Q: The target is a DMP19 family protein from Flavobacterium, possibly just one domain of it.

Target sequence: MKTEKERIEKIKRHKKTLPYIKKEELLNYNDNTWDLFFLLLSNYYEIMDIETEDDFTDSQRTLIAYNIMYGEITTGGFLELIKNGYGSYIFESIFSETLKKWGATEMAVHINKAKEIYFQNKTELEIVRTCEDLFDMYQQYPEFNVLDNEFFKIMNSESDKIKQYIQQHINEFAIVA

Starting design, a 70-residue minibinder: MTKEEKMEKVVEKLEEVIEKYAEKGEEMTPRQKRYLEIAVKIIERYRGGDKNVKSQVLNYALLLNRILRR

How does the binder sit?

A: Binder helix 1 lies along target F38, S42 and Y45, with K3, K6 and K9 forming salt bridges to target D35, E25 and E46. Helix 2 reaches target N84, and helix 3 covers target L41, Y45, I68 and Y86. All structures and outcomes here are model predictions, and experiments might show something different.

Q: The first step edits the binder with A61K and R66F. Might this variant be expected to bind more poorly?

A: Yes, much poorer binding is expected. Binder A61 rests against target Y45, while R66 pairs with target E53 and lies against I68, Y86 and Y89. The variant has no reliable pose. Lysine may crowd Y45, and phenylalanine cannot form the salt bridge, but either could be responsible. The starting design stays.

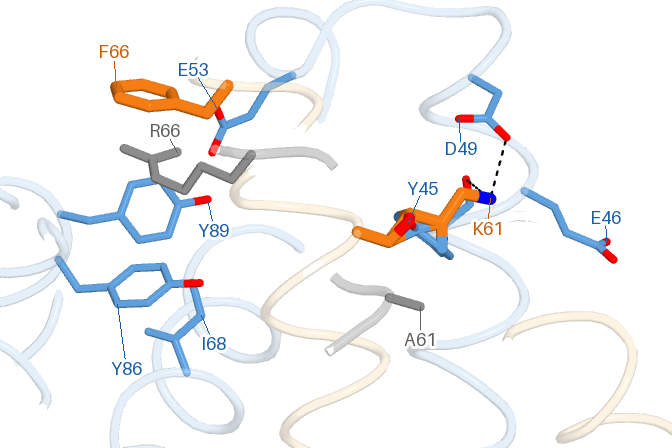
R66F and A61K near target Y45, E53, I68 and Y86, with old side chains gray, new ones orange and target residues blue. Only one of the repeated predictions is pictured each time, with dashes for its possible hydrogen bonds; the text goes by what most predictions agree on, which may be fewer bonds.

Q: Rate M7F with A61F as a change to binding.

A: Harmful, most likely. In the starting design, M7 touches target F38 and A61 touches target Y45. With phenylalanine at both, the binder cannot be placed with confidence. The rigid rings may not fit where a flexible chain and a methyl group do. Neither edit is kept.

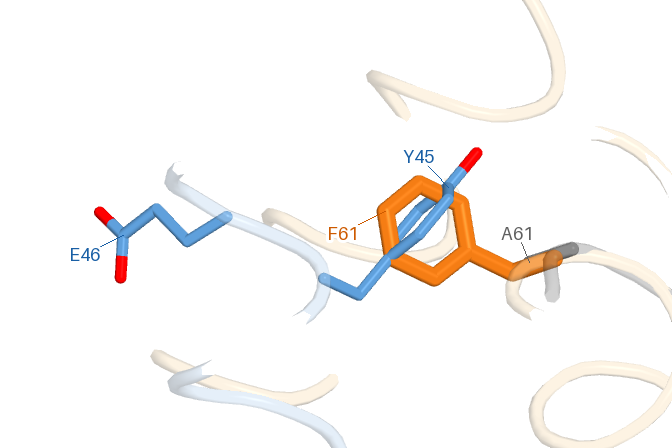
A61F near target Y45 and E46, with the variant overlaid on the earlier pose.

Q: Does K3R with R34G reduce affinity?

A: Yes, predicted affinity falls sharply. Binder K3 contacts target Y29, D35 and F38, and R34 hydrogen-bonds to target N84. The variant's position is uncertain. Arginine preserves the charge at 3, whereas glycine removes a side chain and may weaken helix 2, though the pair leaves the cause open. Both are dropped.

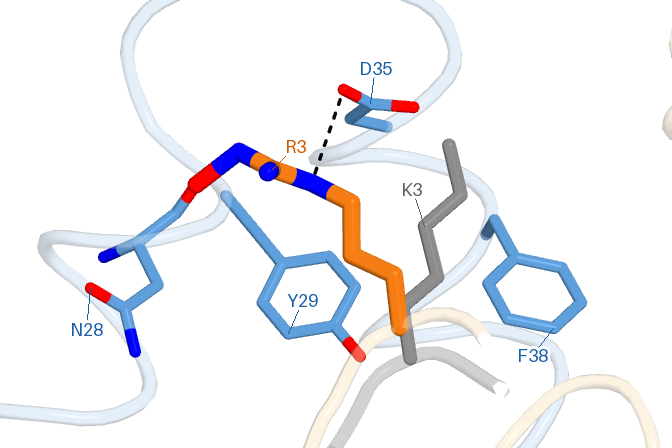
K3R beside target N28, Y29, D35 and F38.

Q: Give a verdict on N65K: tighter, looser or the same?

A: Much looser, by prediction. Binder N65, on helix 3, leans on target M48. The longer, charged lysine leaves this design without a dependable pose, so there are no new contacts to explain the loss. The starting design remains the best design so far.

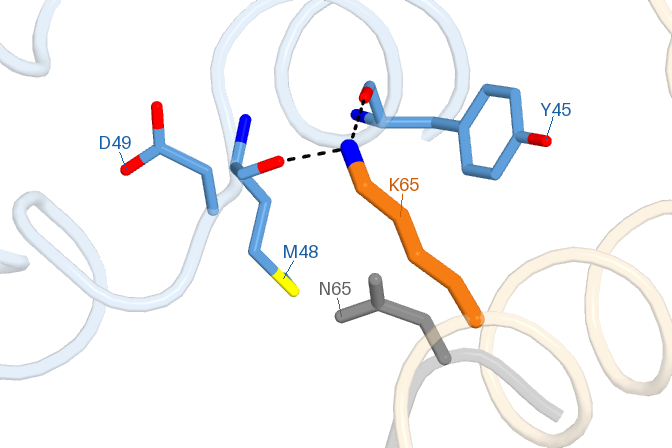
N65K near target Y45, M48 and D49.

Q: Might R31Q with S55M be expected to bind more poorly?

A: No, it should bind better. On helix 2, R31 simply lies against target N84, whereas Q31 also hydrogen-bonds to its backbone. On helix 3, S55 has no lasting contact, but M55 reaches target W34 and F38, aromatic rings that suit its flexible, nonpolar chain. Either edit could drive the gain, which comes despite binder R34 losing its hydrogen bond to N84. Both carry forward.

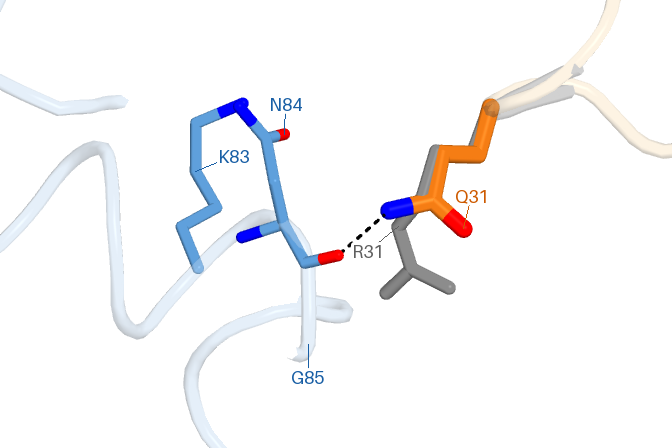
R31Q beside target K83, N84 and G85.

Q: How would you rate Q31E with A61I?

A: Probably harmful to binding, relative to that new best. Binder E31 only grazes target K83 and N84, and the backbone hydrogen bond is gone, perhaps because glutamate lacks glutamine's donor group. I61 loses alanine's contact with target Y45, and binder K9 parts from target E46. The pair is discarded.

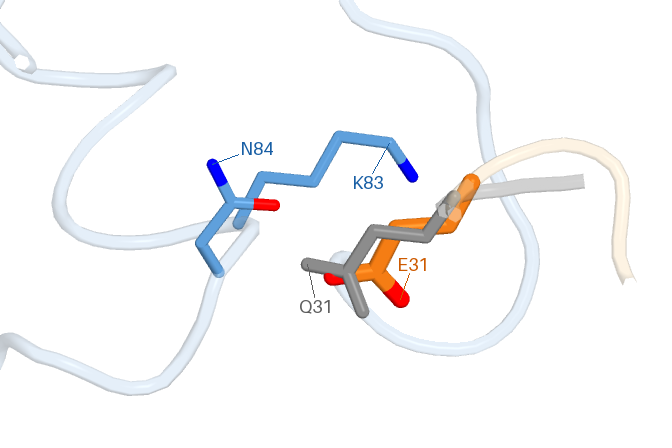
Q31E near target K83 and N84, with the old binder overlaid on the new pose.

Q: Does M7F with I67F lower affinity?

A: Yes, computed affinity decreases. Binder F7 meets target F38 just as methionine does, and F67 meets target Y86 just as isoleucine does, so the rings find no new partners. Meanwhile binder K6 loses target L39 and S42, and K9 loses E46. The extra bulk may shift helix 1, though the contacts give no firm explanation. M7 and I67 stay.

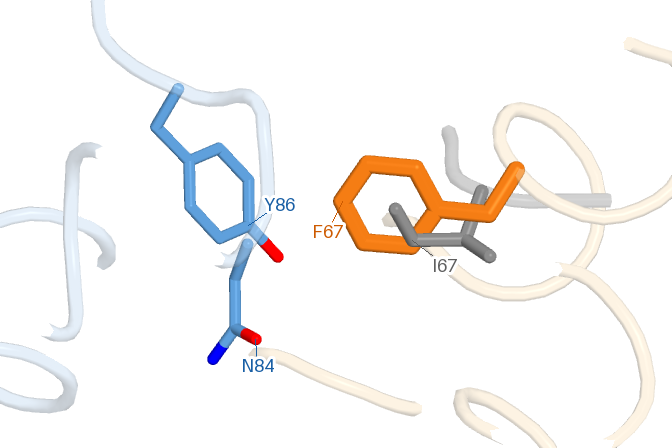
I67F near target N84 and Y86.

Q: Tighter, looser or the same for K9Y with A61S?

A: Far looser, the prediction says. Binder K9 has a salt bridge to target E46, while the uncharged Y9 holds no steady contact. S61 only brushes target Y45, possibly because a hydroxyl suits that ring less than alanine's methyl does. Binder K6 also loses its salt bridge to target E25. Neither edit is retained.

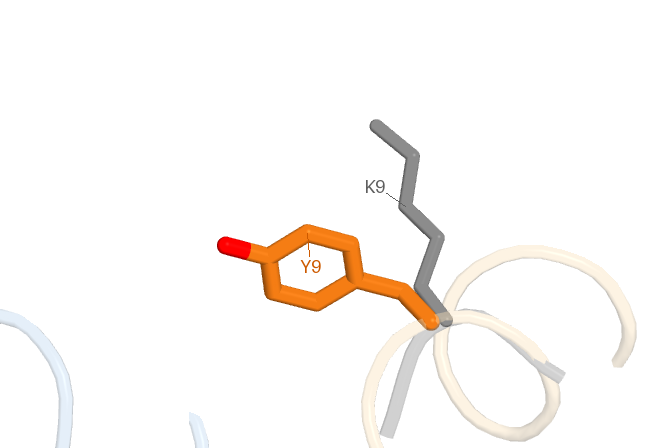
K9Y, with the old binder overlaid on the new pose and no target residue close enough to draw.

Q: Should we expect poorer binding from Q31Y with L58W?

A: Yes, far poorer binding is expected. Binder Q31 bonds to the backbone of target N84, and L58 nestles among target F38, L41 and S42. No convincing pose emerges for the variant. Tryptophan may be too large for that space, and tyrosine may miss the hydrogen bond. The best design so far is unchanged.

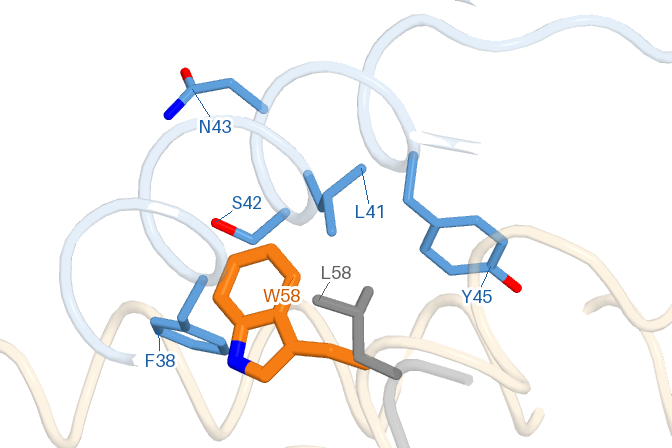
L58W among target F38, L41, S42 and Y45, with the variant overlaid on the earlier pose.

Q: Rate N59S together with A61E.

A: Very harmful to binding, most likely. Binder N59 lightly touches target N67, I68 and G71, and A61 sits on target Y45. The variant cannot be positioned reliably. A negative charge pressed against an aromatic ring, on an already acidic target, is a plausible cause, but the shorter serine may matter too. Both are set aside.

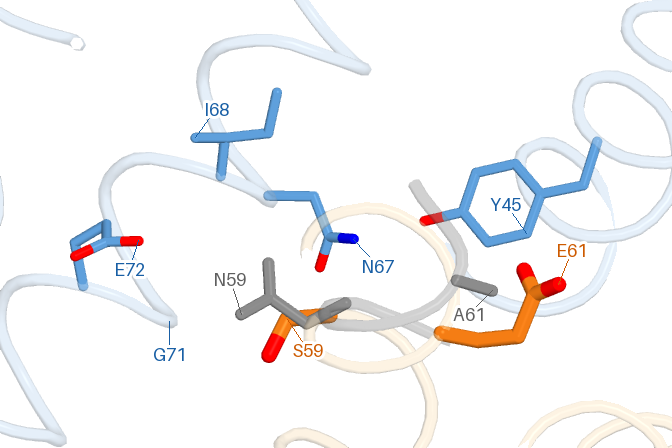
N59S and A61E near target Y45, N67, I68 and G71.

Q: Does A61V with L62I cost affinity?

A: Yes, predicted affinity drops steeply. Binder V61 still touches target Y45, but I62 trades leucine's contacts with target L41, Y45 and M48 for I68. Binder V10 and K13 also lose interactions with Y45. Both new side chains branch close to the backbone, which may spoil the fit around that ring. A61 and L62 stay.

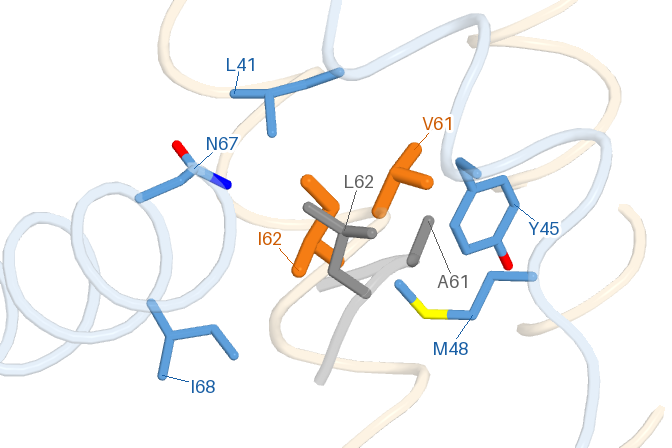
L62I and A61V near target L41, Y45, M48 and I68.

Q: What is the verdict on Q56R with N65K?

A: Tighter, as modelled, with a shifted pose. Binder Q56 has no steady partner, but R56 forms salt bridges with target E72 and E80 and a hydrogen bond with T75, matching a long, positive side chain to an acidic patch. Where N65 leans on target M48, K65 hydrogen-bonds to the backbone of target Y45 and M48.

N65K alone is strongly unfavorable in the starting design, so its value seems to depend on context, perhaps R56 or the edits at 31 and 55. Binder K6 and K9 lose the same contacts as with M7F and I67F, so those losses need not be decisive. Both edits carry forward.

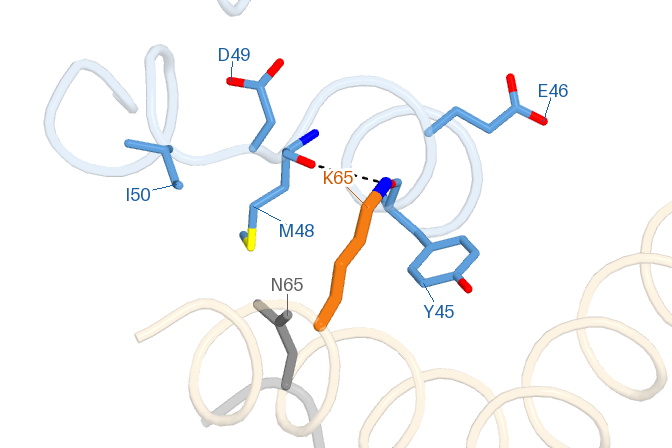
N65K beside target Y45, E46, M48 and D49.

Q: Might K6F with K65L be expected to weaken binding?

A: Yes, much weaker binding is expected. Binder K6 pairs with target E25 and lies against Y29 and F38, while K65 bonds to the target backbone at Y45 and M48. The variant has no trustworthy pose. Nonpolar side chains can supply neither the salt bridge nor the hydrogen bonds, which may explain the loss. Both lysines stay.

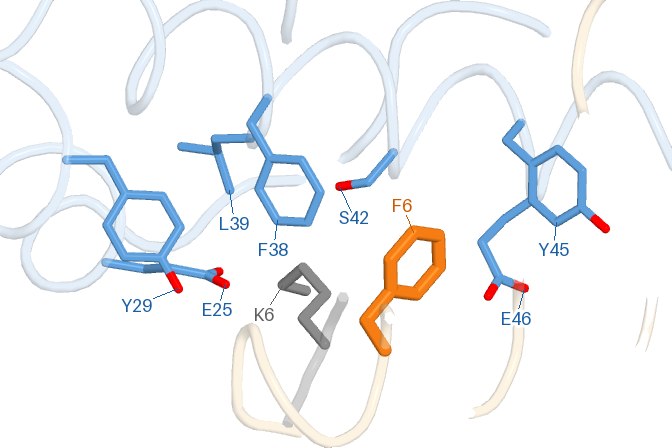
K6F near target E25, Y29 and F38.

Q: How does V10I rate?

A: Beneficial to binding, most likely. In the best design so far, V10 on helix 1 no longer holds steady contact with the target. I10 reaches target S42 and Y45, and its extra carbon probably closes a small gap. This edit is made alone, so it earns the credit, and it is kept.

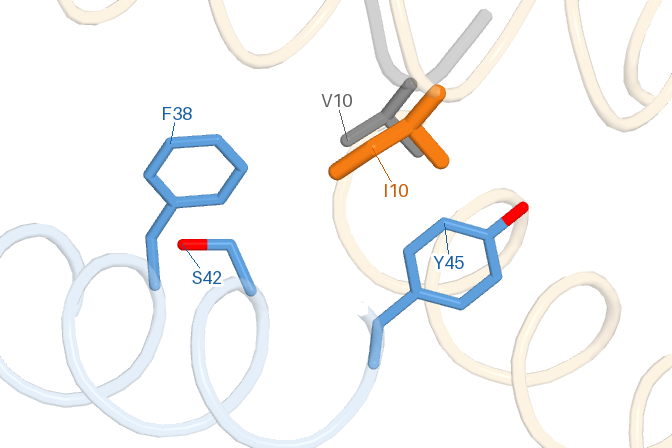
V10I near target F38, S42 and Y45.

Q: Does R66K with R70L reduce affinity?

A: Yes, affinity is predicted to decrease. Binder R66 on helix 3 and R70 at the tail both form salt bridges with target E53. K66 touches target M48 and E53 without forming one, and L70 has no lasting contact. Losing that charge pairing is the likely cost, so both arginines stay.

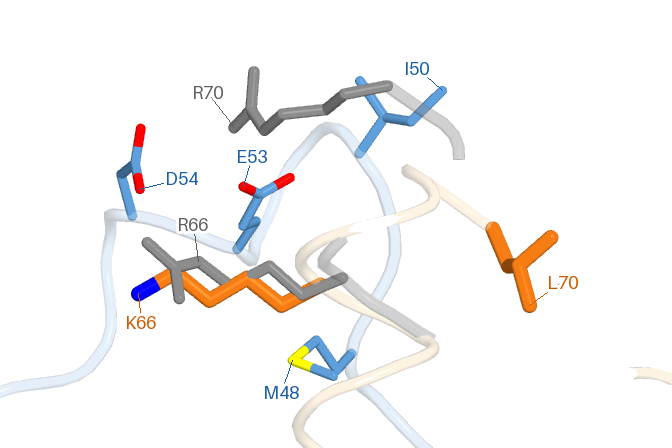
R66K and R70L near target M48, I50, E53 and D54.

Q: Which design is best overall?

A: The one carrying V10I, R31Q, S55M, Q56R and N65K. It is predicted to bind far better than the start, with a confidently modelled interface.

Final sequence: MTKEEKMEKIVEKLEEVIEKYAEKGEEMTPQQKRYLEIAVKIIERYRGGDKNVKMRVLNYALLLKRILRR

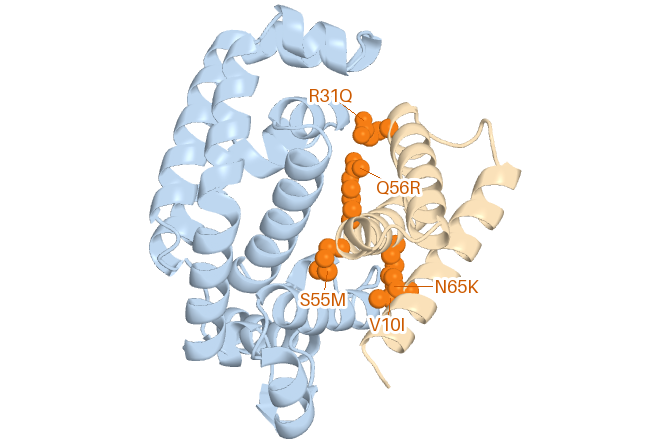
The final complex, with the target pale blue, the binder pale orange and side chains that differ from the start as orange spheres.

Q: What does this target want from a binder?

A: The predictions favor a nonpolar center along target W34, F38, L41 and Y45, supplied by binder M7, I10, M55, L58, A61 and L62. Around it, they favor positive side chains facing acids: binder K3 at target D35, K6 at E25, R56 at E72 and E80, and R66 and R70 at E53. Hydrogen-bond donors suit the exposed target backbone, with binder Q31 at N84 and, in the shifted pose, K65 at Y45 and M48.

They disfavor aromatic bulk at binder 7 and 58, nonpolar replacements for the charged contacts, and any tested departure from alanine at 61. Those edits all come in pairs, so their individual costs remain uncertain.